# Fitting a helical minibinder to a bacterial CENP-V/GFA protein

The surface this binder covers is made mostly of loops, with short stretches of strand and helix between them. It mixes aromatic rings and prolines with charges of both signs. It belongs to a bacterial CENP-V/GFA domain-containing protein, and the sequence here may represent just one domain.

Target sequence: MTTSPCNSAALEGGCQCRAVRFRLPAPPLLTVLCHCRSCRRAHSAPAVAWALYAQGDVEFSGEAPQVYESSPGARRSFCPRCGSRIGFEADYIPGLIDIAIGSLDEPARLPPQMHIWDEERLPWLQLADELPRHAAFPPMA

Starting minibinder, 69 residues: GQRAIIDRIRELVEEAKRDPERRRELVHEIYNLGFRLYDLMEEEPISPENEREVRRLLAEAKELVKSLQ

In silico complex, binder last:
């Protein structure tokens, strides 16, 4: 007997110090593991898992995230108190926001569905999944 | 180089303005080129004039996508 699907329950998350909080009452449009250089540098990590939402589907509370324009038209948000990286917005995906899956209280509930910018993946990062691998950002339907 | 990417973005923006049926496809390509420019800018600074042009082109692409909503 399979367990009841409760995956529609709102997800919550925030920064390490809990000053920035968010709720995600709706499911994401897409979840990805991004291997691009910019994500690696911004998070000091080999790759970053993102969940993509309509901006209206992310309910921030507490302290507002601070924003850094990492390149023209791209903005990375983070907690101004502890530095935790929370979100990414870009003019190329207007009205949408990526939420770092690592900032969720229960990150295991949102596994990535694909790899993006796989052409920039570090050669020593070898993952044993069978997910689709895209060289760059794939077309959205 | 950076100039080649900027020139290509400019061409695609103008093409997207003229061709509503291909607009989604073209803006997606603009998005990937913009991201590749990000990578080059981390290794090679961009002139203030070129940066202003890139910002303008990306703003125009954003408006083109909004017109599809």
């Amino acid at each position: 007997m399979t367990t009841s699907p409760c995956n529609s329950a709102a997800l919550e998350g925030g920064c390490q110090c809990r000053a920035v909080r968010f709720r995600l009452p709706a499911p994401p449009l897409l979840t990805v593991l991004c291997h691009c250089r910019s994500c690696r540098r911004a998070h000091s990590a080999p790759a970053v898992a993102w969940a993509l939402y309509a901006q209206g589907d992310v309910e921030f509370s507490g302290e507002a995230p601070q924003v850094y324009e990492s390149s023209p038209g791209a903005r990375r948000s983070f907690c101004p108190r502890c530095g935790s990286r929370i979100g990414f917005e870009a003019d190329y995906i207007p009205g949408l926001i990526d939420i770092a899956i690592g900032s969720l209280d229960e990150p295991a509930r949102l596994p990535p569905q694909m790899h993006i910018w796989d052409e920039e993946r570090l050669p020593w990062l070898q993952l044993a999944d069978e997910l689709p691998r895209h060289a760059a950002f794939p077309p959205m339907a | 180089g950076q100039r080649a990417i900027i020139d290509r973005i400019r061409e695609l923006v103008e093409e997207a303005k003229r061709d509503p049926e291909r607009r989604r496809e073209l803006v997606h390509e603009i998005y990937n080129l913009g991201f590749r420019l990000y990578d080059l800018m981390e290794e090679e600074p961009i002139s203030p004039e070129n940066e202003r042009e890139v910002r303008r082109l990306l703003a125009e692409a954003k408006e083109l996508v909004k017109s599809l909503q």

All structures and changes in binding come from a computational model that judges predicted interfaces, and none is measured. Each variant is built on and compared with the template, meaning the best design so far. Mutations always refer to the binder.

## Helix 2 and its surroundings

The first template is the starting design, which the model cannot place reliably on the target, so its contacts are unknown. What does E43K, a charge reversal at the end of helix 2, do to it?

Predicted binding stays about the same, and the mutation is not kept. The new lysine lies near target R37, where another positive charge presumably has little to offer.

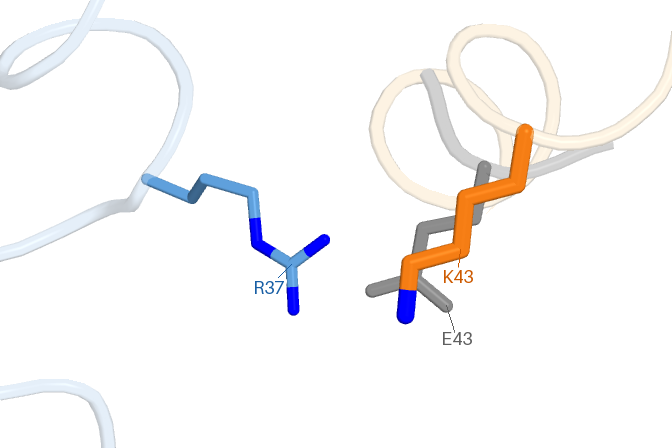
E43K beside target R37, with the old side chain in gray, the new one in orange and the target's residues in blue. Dashes in these pictures mark polar contacts in a single prediction; a bond that most other predictions lack is treated as absent in the text.

How does the same reversal fare one position earlier, as E42K, where the glutamate also has no known partner?

This variant is expected to be a weaker binder and is dropped. Positive charge may be unwelcome here, but the placement is too uncertain to show why.

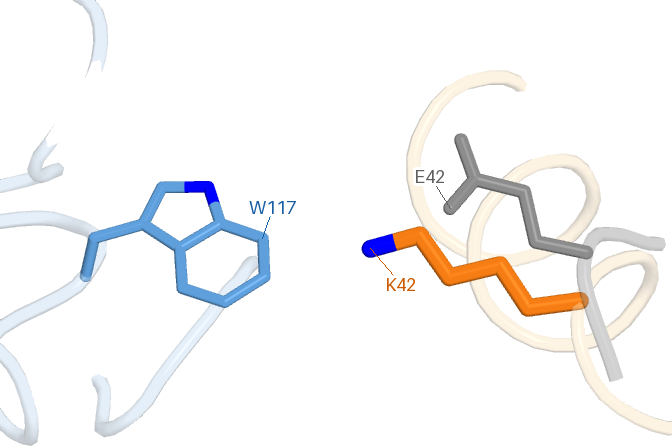
E42K with target W117, the old binder superimposed on the new pose.

Suppose helix 2 becomes more acidic. Does H28E+R36L+D39E, which adds a negative charge, removes a positive one and lengthens an acid, suit the target?

The calculation disfavors it, and the template stands. No dependable binding mode emerges, and the loss cannot be assigned to any single mutation.

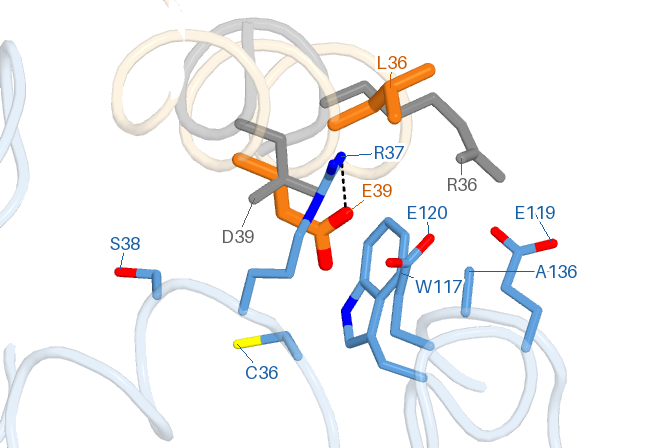
D39E and R36L among target residues including R37, W117, E119 and E120.

What about F35W+D39E+E42K, which combines a larger ring in the middle of helix 2 with the longer acid and the lysine at 42?

The combination is predicted to bind worse and is set aside, its position on the target still unresolved. E42K is disfavored alone and may contribute, but that says little about the other two mutations.

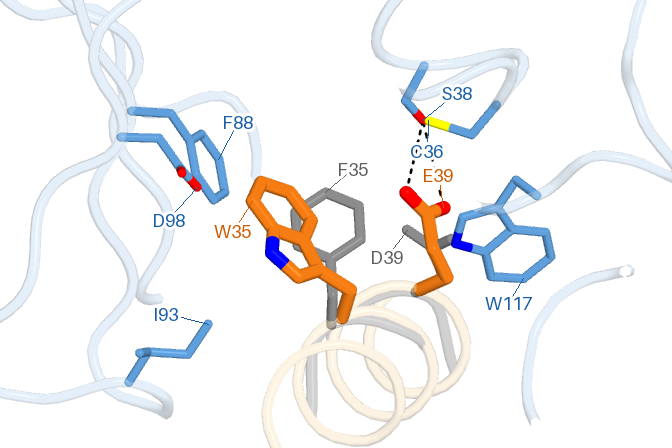
F35W and D39E with target residues including C36, F88 and W117, the old binder superimposed on the new pose.

Y31E+R36L+D39K rearranges the charges along helix 2 and removes an aromatic ring. Which way does the prediction move?

Together these mutations are predicted to weaken binding, so none is retained. There are again no trustworthy contacts to explain the result.

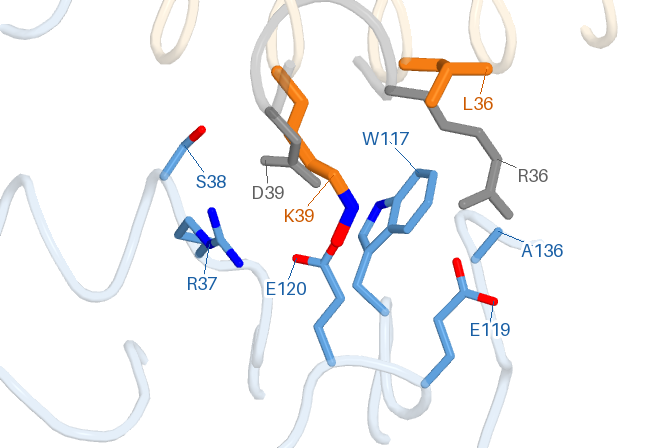
D39K and R36L with target residues including R37, S38, E119 and E120.

What follows from Y31F+R55N+L58Y, which removes a hydroxyl from helix 2 while helix 3 loses a positive charge and gains a ring?

The calculation finds little difference, and the starting design remains the template. With neither design settled on the target, the tie reveals little about the individual positions.

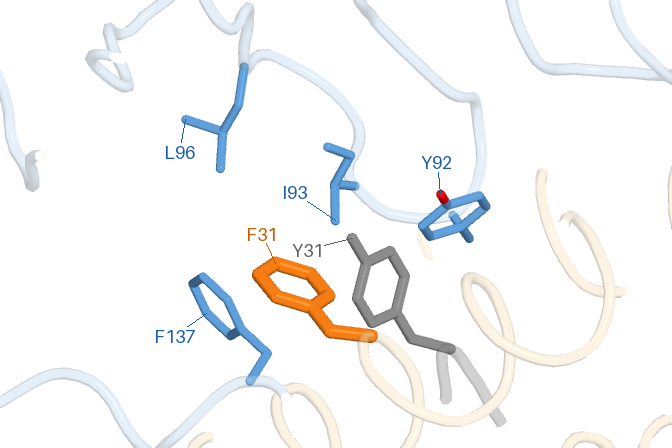
Y31F with target Y92, I93, L96 and F137.

## The middle of helix 2 and the end of helix 3

Binder F35 has a purely hydrophobic ring and no established contacts. What happens with F35H, which makes that ring smaller and polar?

F35H is predicted to strengthen binding, and the variant becomes the template. The binder now takes up a well-defined position, with H35 resting against target C36 and W117. Histidine is flat like phenylalanine but can also form hydrogen bonds, which may suit a site that is only partly nonpolar.

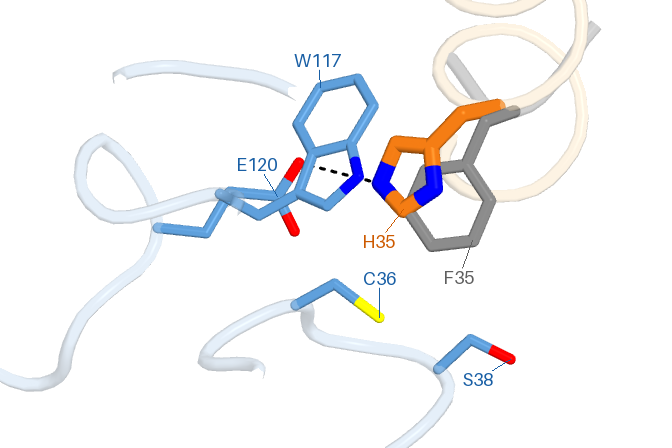
F35H with target C36, S38, W117 and E120.

In this template, K62 on helix 3 leans on target P94. Does cutting it back to a methyl group with K62A matter?

The mutation is predicted to be harmless, though it brings no gain and is not adopted. A62 makes no lasting contact, and binder V65 also loses touch with target P94. This suggests that packing against that proline contributes little.

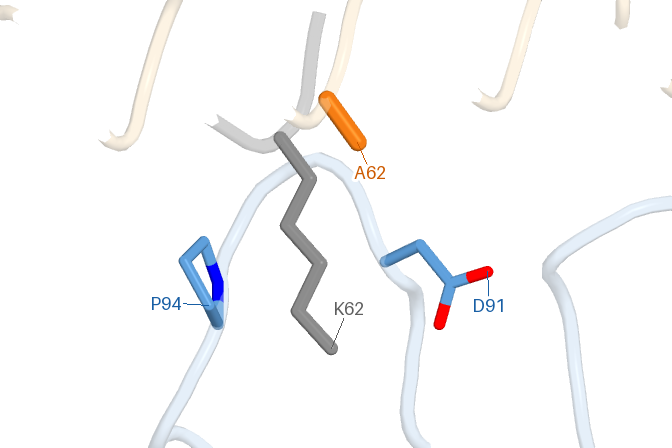
K62A with target D91 and P94.

Back on helix 2, how does H35I fare, putting a branched hydrophobic side chain in place of the ring that meets target C36 and W117?

It is predicted to be harmful, so H35 stays. With isoleucine, the model is once more unsure where the binder sits. Both phenylalanine and isoleucine rank below histidine, which implies that hydrophobicity alone does not satisfy this site.

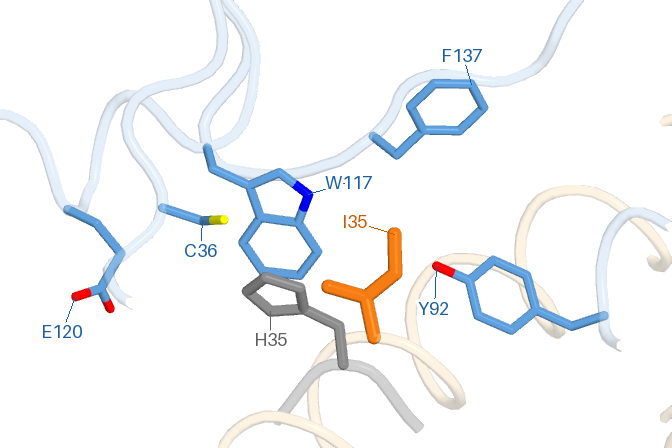
H35I with target C36, Y92, W117, E120 and F137.

## The charged end of helix 2

Binder E42 touches and hydrogen-bonds to target S38, and forms a salt bridge with target R41. What is the effect of removing its charge with E42M?

Predicted binding is essentially unchanged, and the template keeps E42. Methionine lies against target S38 and R41. Nearby, binder D39 trades a backbone hydrogen bond with target R37 for one with S38, and binder Y38 loses contact with target A74. The gains and losses may roughly cancel. Taken with E42K, this suggests that position 42 accepts a neutral side chain more readily than a positive one, although the templates differ.

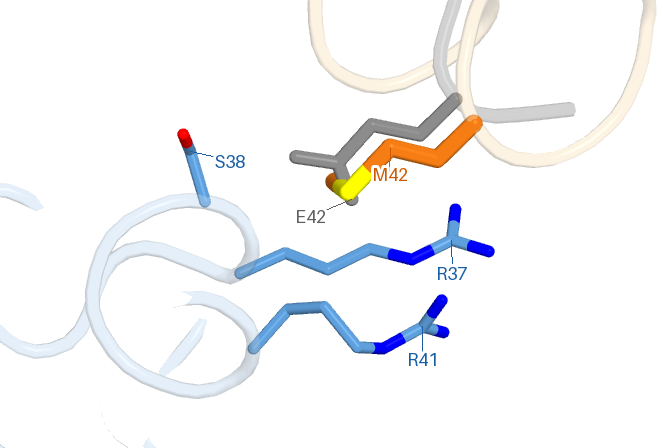
E42M with target R37, S38 and R41.

Binder D39 makes a backbone hydrogen bond with target R37 and sits near the like charge of target E120. What does D39E, one methylene longer, do on its own?

The variant is expected to be a stronger binder and takes over as the template. E39 hydrogen-bonds to the backbone of R37 and now also packs against that arginine and forms a salt bridge with it. The extra reach probably allows a pairing that outweighs the continued closeness of E120. D39E also appears in two disfavored combinations above, so a group's result can be a poor guide to one member in another setting.

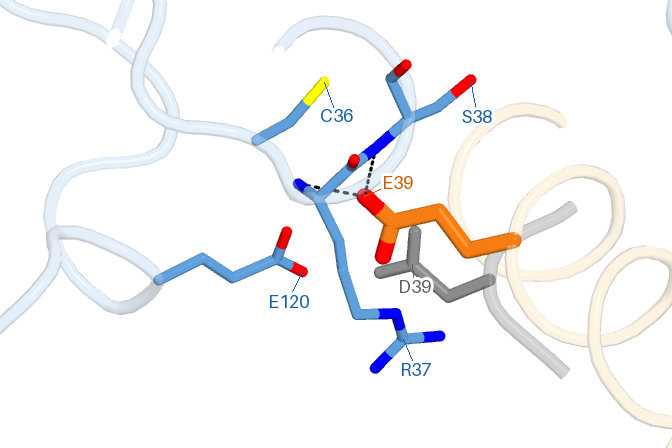
D39E with target C36, R37, S38 and E120.

## The side facing target P72

Binder M41 rests on target P72. Does the shorter, branched side chain of M41L change anything?

The calculation has no real preference, and M41 is retained. Leucine reaches the same proline, while binder N32 loses its packing against target F137. Either hydrophobic side chain seems adequate here.

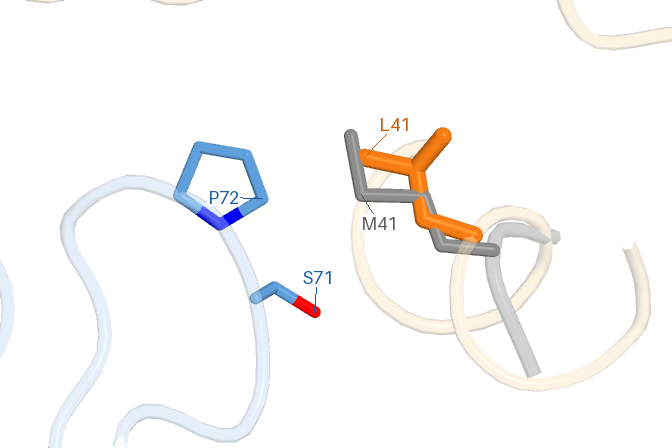
M41L with target S71 and P72.

Binder Y38 lies against target S71, P72 and A74 and hydrogen-bonds to the backbone of P72. What comes of Y38M, which exchanges the ring and its hydroxyl for a flexible nonpolar chain?

The variant is predicted to bind far better and becomes the template. M38 keeps the contact with A74 and reaches target F88. Binder E42 gives up packing against target S38 and instead packs against and hydrogen-bonds to target S70, while binder L58 meets target D91. A plausible reading is that the slimmer methionine fits this hydrophobic spot and lets its neighbors settle. A residue as well connected as Y38 need not be the best fit for its position.

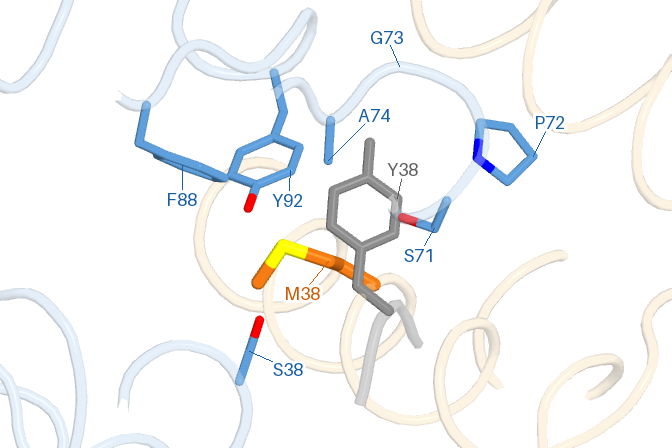
Y38M among target residues including S71, P72, A74 and F88.

## Helix 3 and the surface opposite

Binder L58 now touches target D91. How does L58Y, with its larger aromatic side chain, compare?

It is favored by the calculation and carried forward. Y58 stays against D91 and extends to target Y92, so broader packing is the likely benefit. The same mutation is part of an earlier neutral combination, where its companions or the unsettled template may mask its effect.

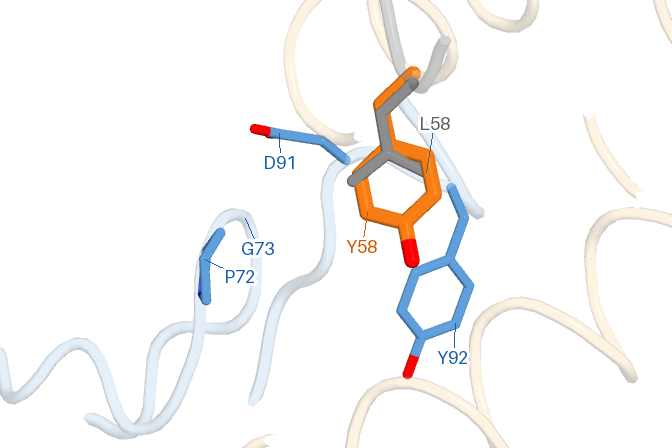
L58Y with target P72, G73, D91 and Y92.

Binder Y31 contacts target Y92, I93 and F137, binder L40 only grazes target R37, and binder A61 has no consistent partner. What results from changing all three in Y31M+L40V+A61H?

The set is predicted to be helpful, and all three mutations enter the template. M31 keeps I93 and F137 but leaves Y92, while H61 packs against Y92 and hydrogen-bonds to its backbone. V40 remains at the fringe of R37, and binder M41 loses contact with target S71. The new reach of H61 is a tempting explanation, but no variant separates it from the other two changes.

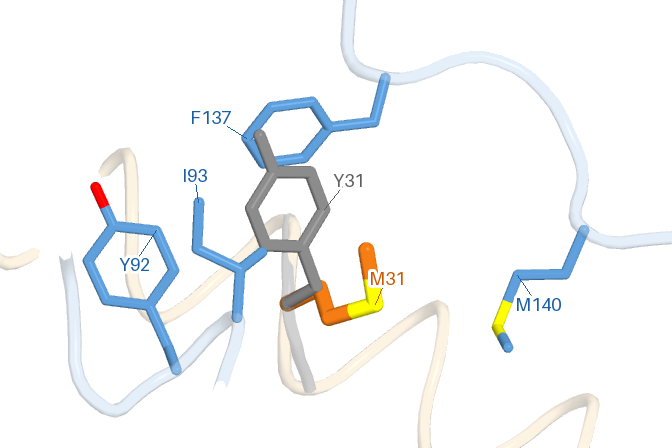
Y31M with target Y92, I93, F137 and M140.

Binder K62 still lies against target P94. Would K62M, which keeps a long side chain but drops the charge, make a difference?

The two designs are expected to bind about equally, so K62 stays. Methionine touches target D91 as well as P94. As with alanine, the result suggests a tolerant position where more or less packing counts for little.

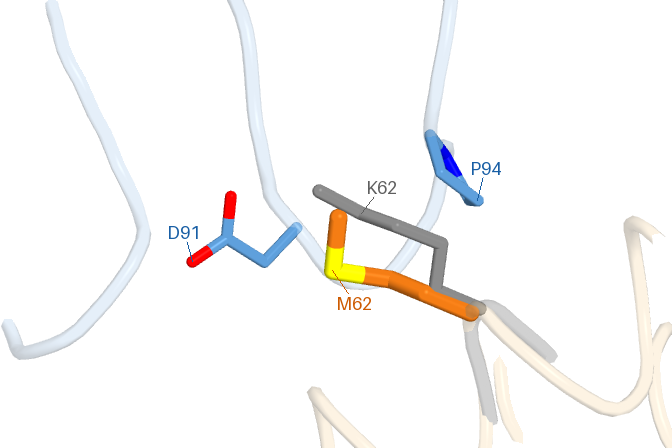
K62M with target D91 and P94.

Binder R55 forms a salt bridge with target E69 and contacts target P72. What happens when R55H puts a short, mostly neutral ring there?

The change is predicted to be about neutral and is not taken up. H55 keeps the contact with P72 but loses the salt bridge. That charge pair may be worth little, as often happens when water competes for both partners.

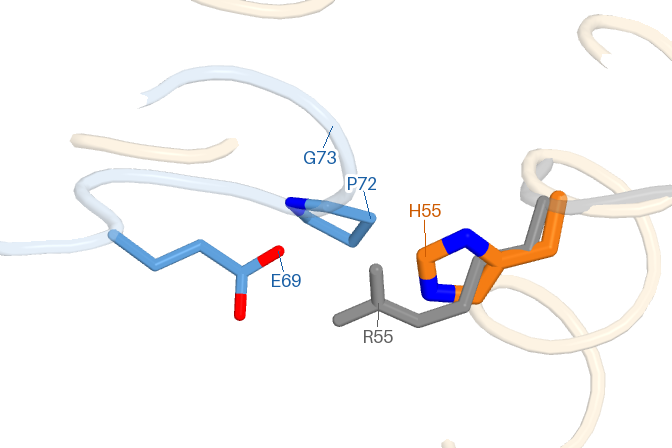
R55H with target E69, P72 and G73.

## The interface as a whole

The best design in the series carries Y31M+F35H+Y38M+D39E+L40V+L58Y+A61H. It is predicted to bind far better than the start, and its interface is modelled with confidence.

Its sequence: GQRAIIDRIRELVEEAKRDPERRRELVHEIMNLGHRLMEVMEEEPISPENEREVRRLYAEHKELVKSLQ

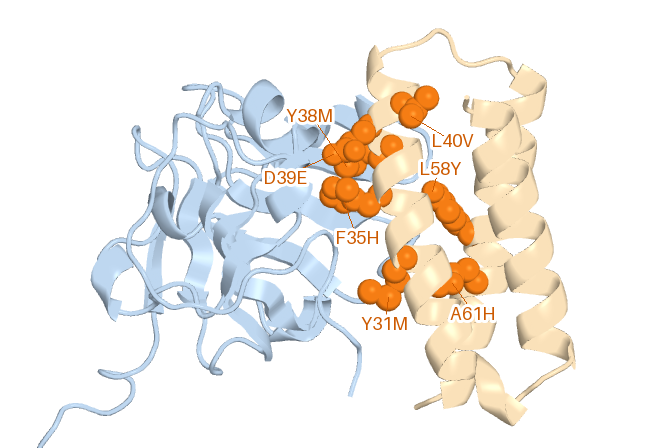
The final complex, with the target in pale blue, the binder in pale orange and side chains that differ from the start as orange spheres.

The predictions favor an interface built around helix 2, with the clearest evidence at binder positions 35, 38 and 39. Histidine is preferred at 35, where it ends up against target C36, Y92, W117 and F137 and hydrogen-bonds to Y92. Position 38 does best with a flexible, nonpolar methionine reaching target A74 and F88, the largest predicted gain from one mutation. Position 39 calls for an acid long enough to pair with target R37.

On helix 3, the calculation favors tyrosine at 58, against target D91 and Y92. Binder H61, M31 and V40 are supported only as a group. In the final model, binder H28 and N32 also hydrogen-bond to the target backbone at P138 and F137, and binder R36 and E43 pair with target E119 and R37, respectively, though the worth of those contacts is not established. Binder positions 41, 55 and 62 tolerate the single substitutions tried, and 42 accepts methionine.

The predictions argue against phenylalanine or isoleucine at 35, a bulky tyrosine at 38, the shorter aspartate at 39 and lysine at 42. On this surface, they favor side chains whose length, shape and polarity match the site, and an added contact does not always bring a gain.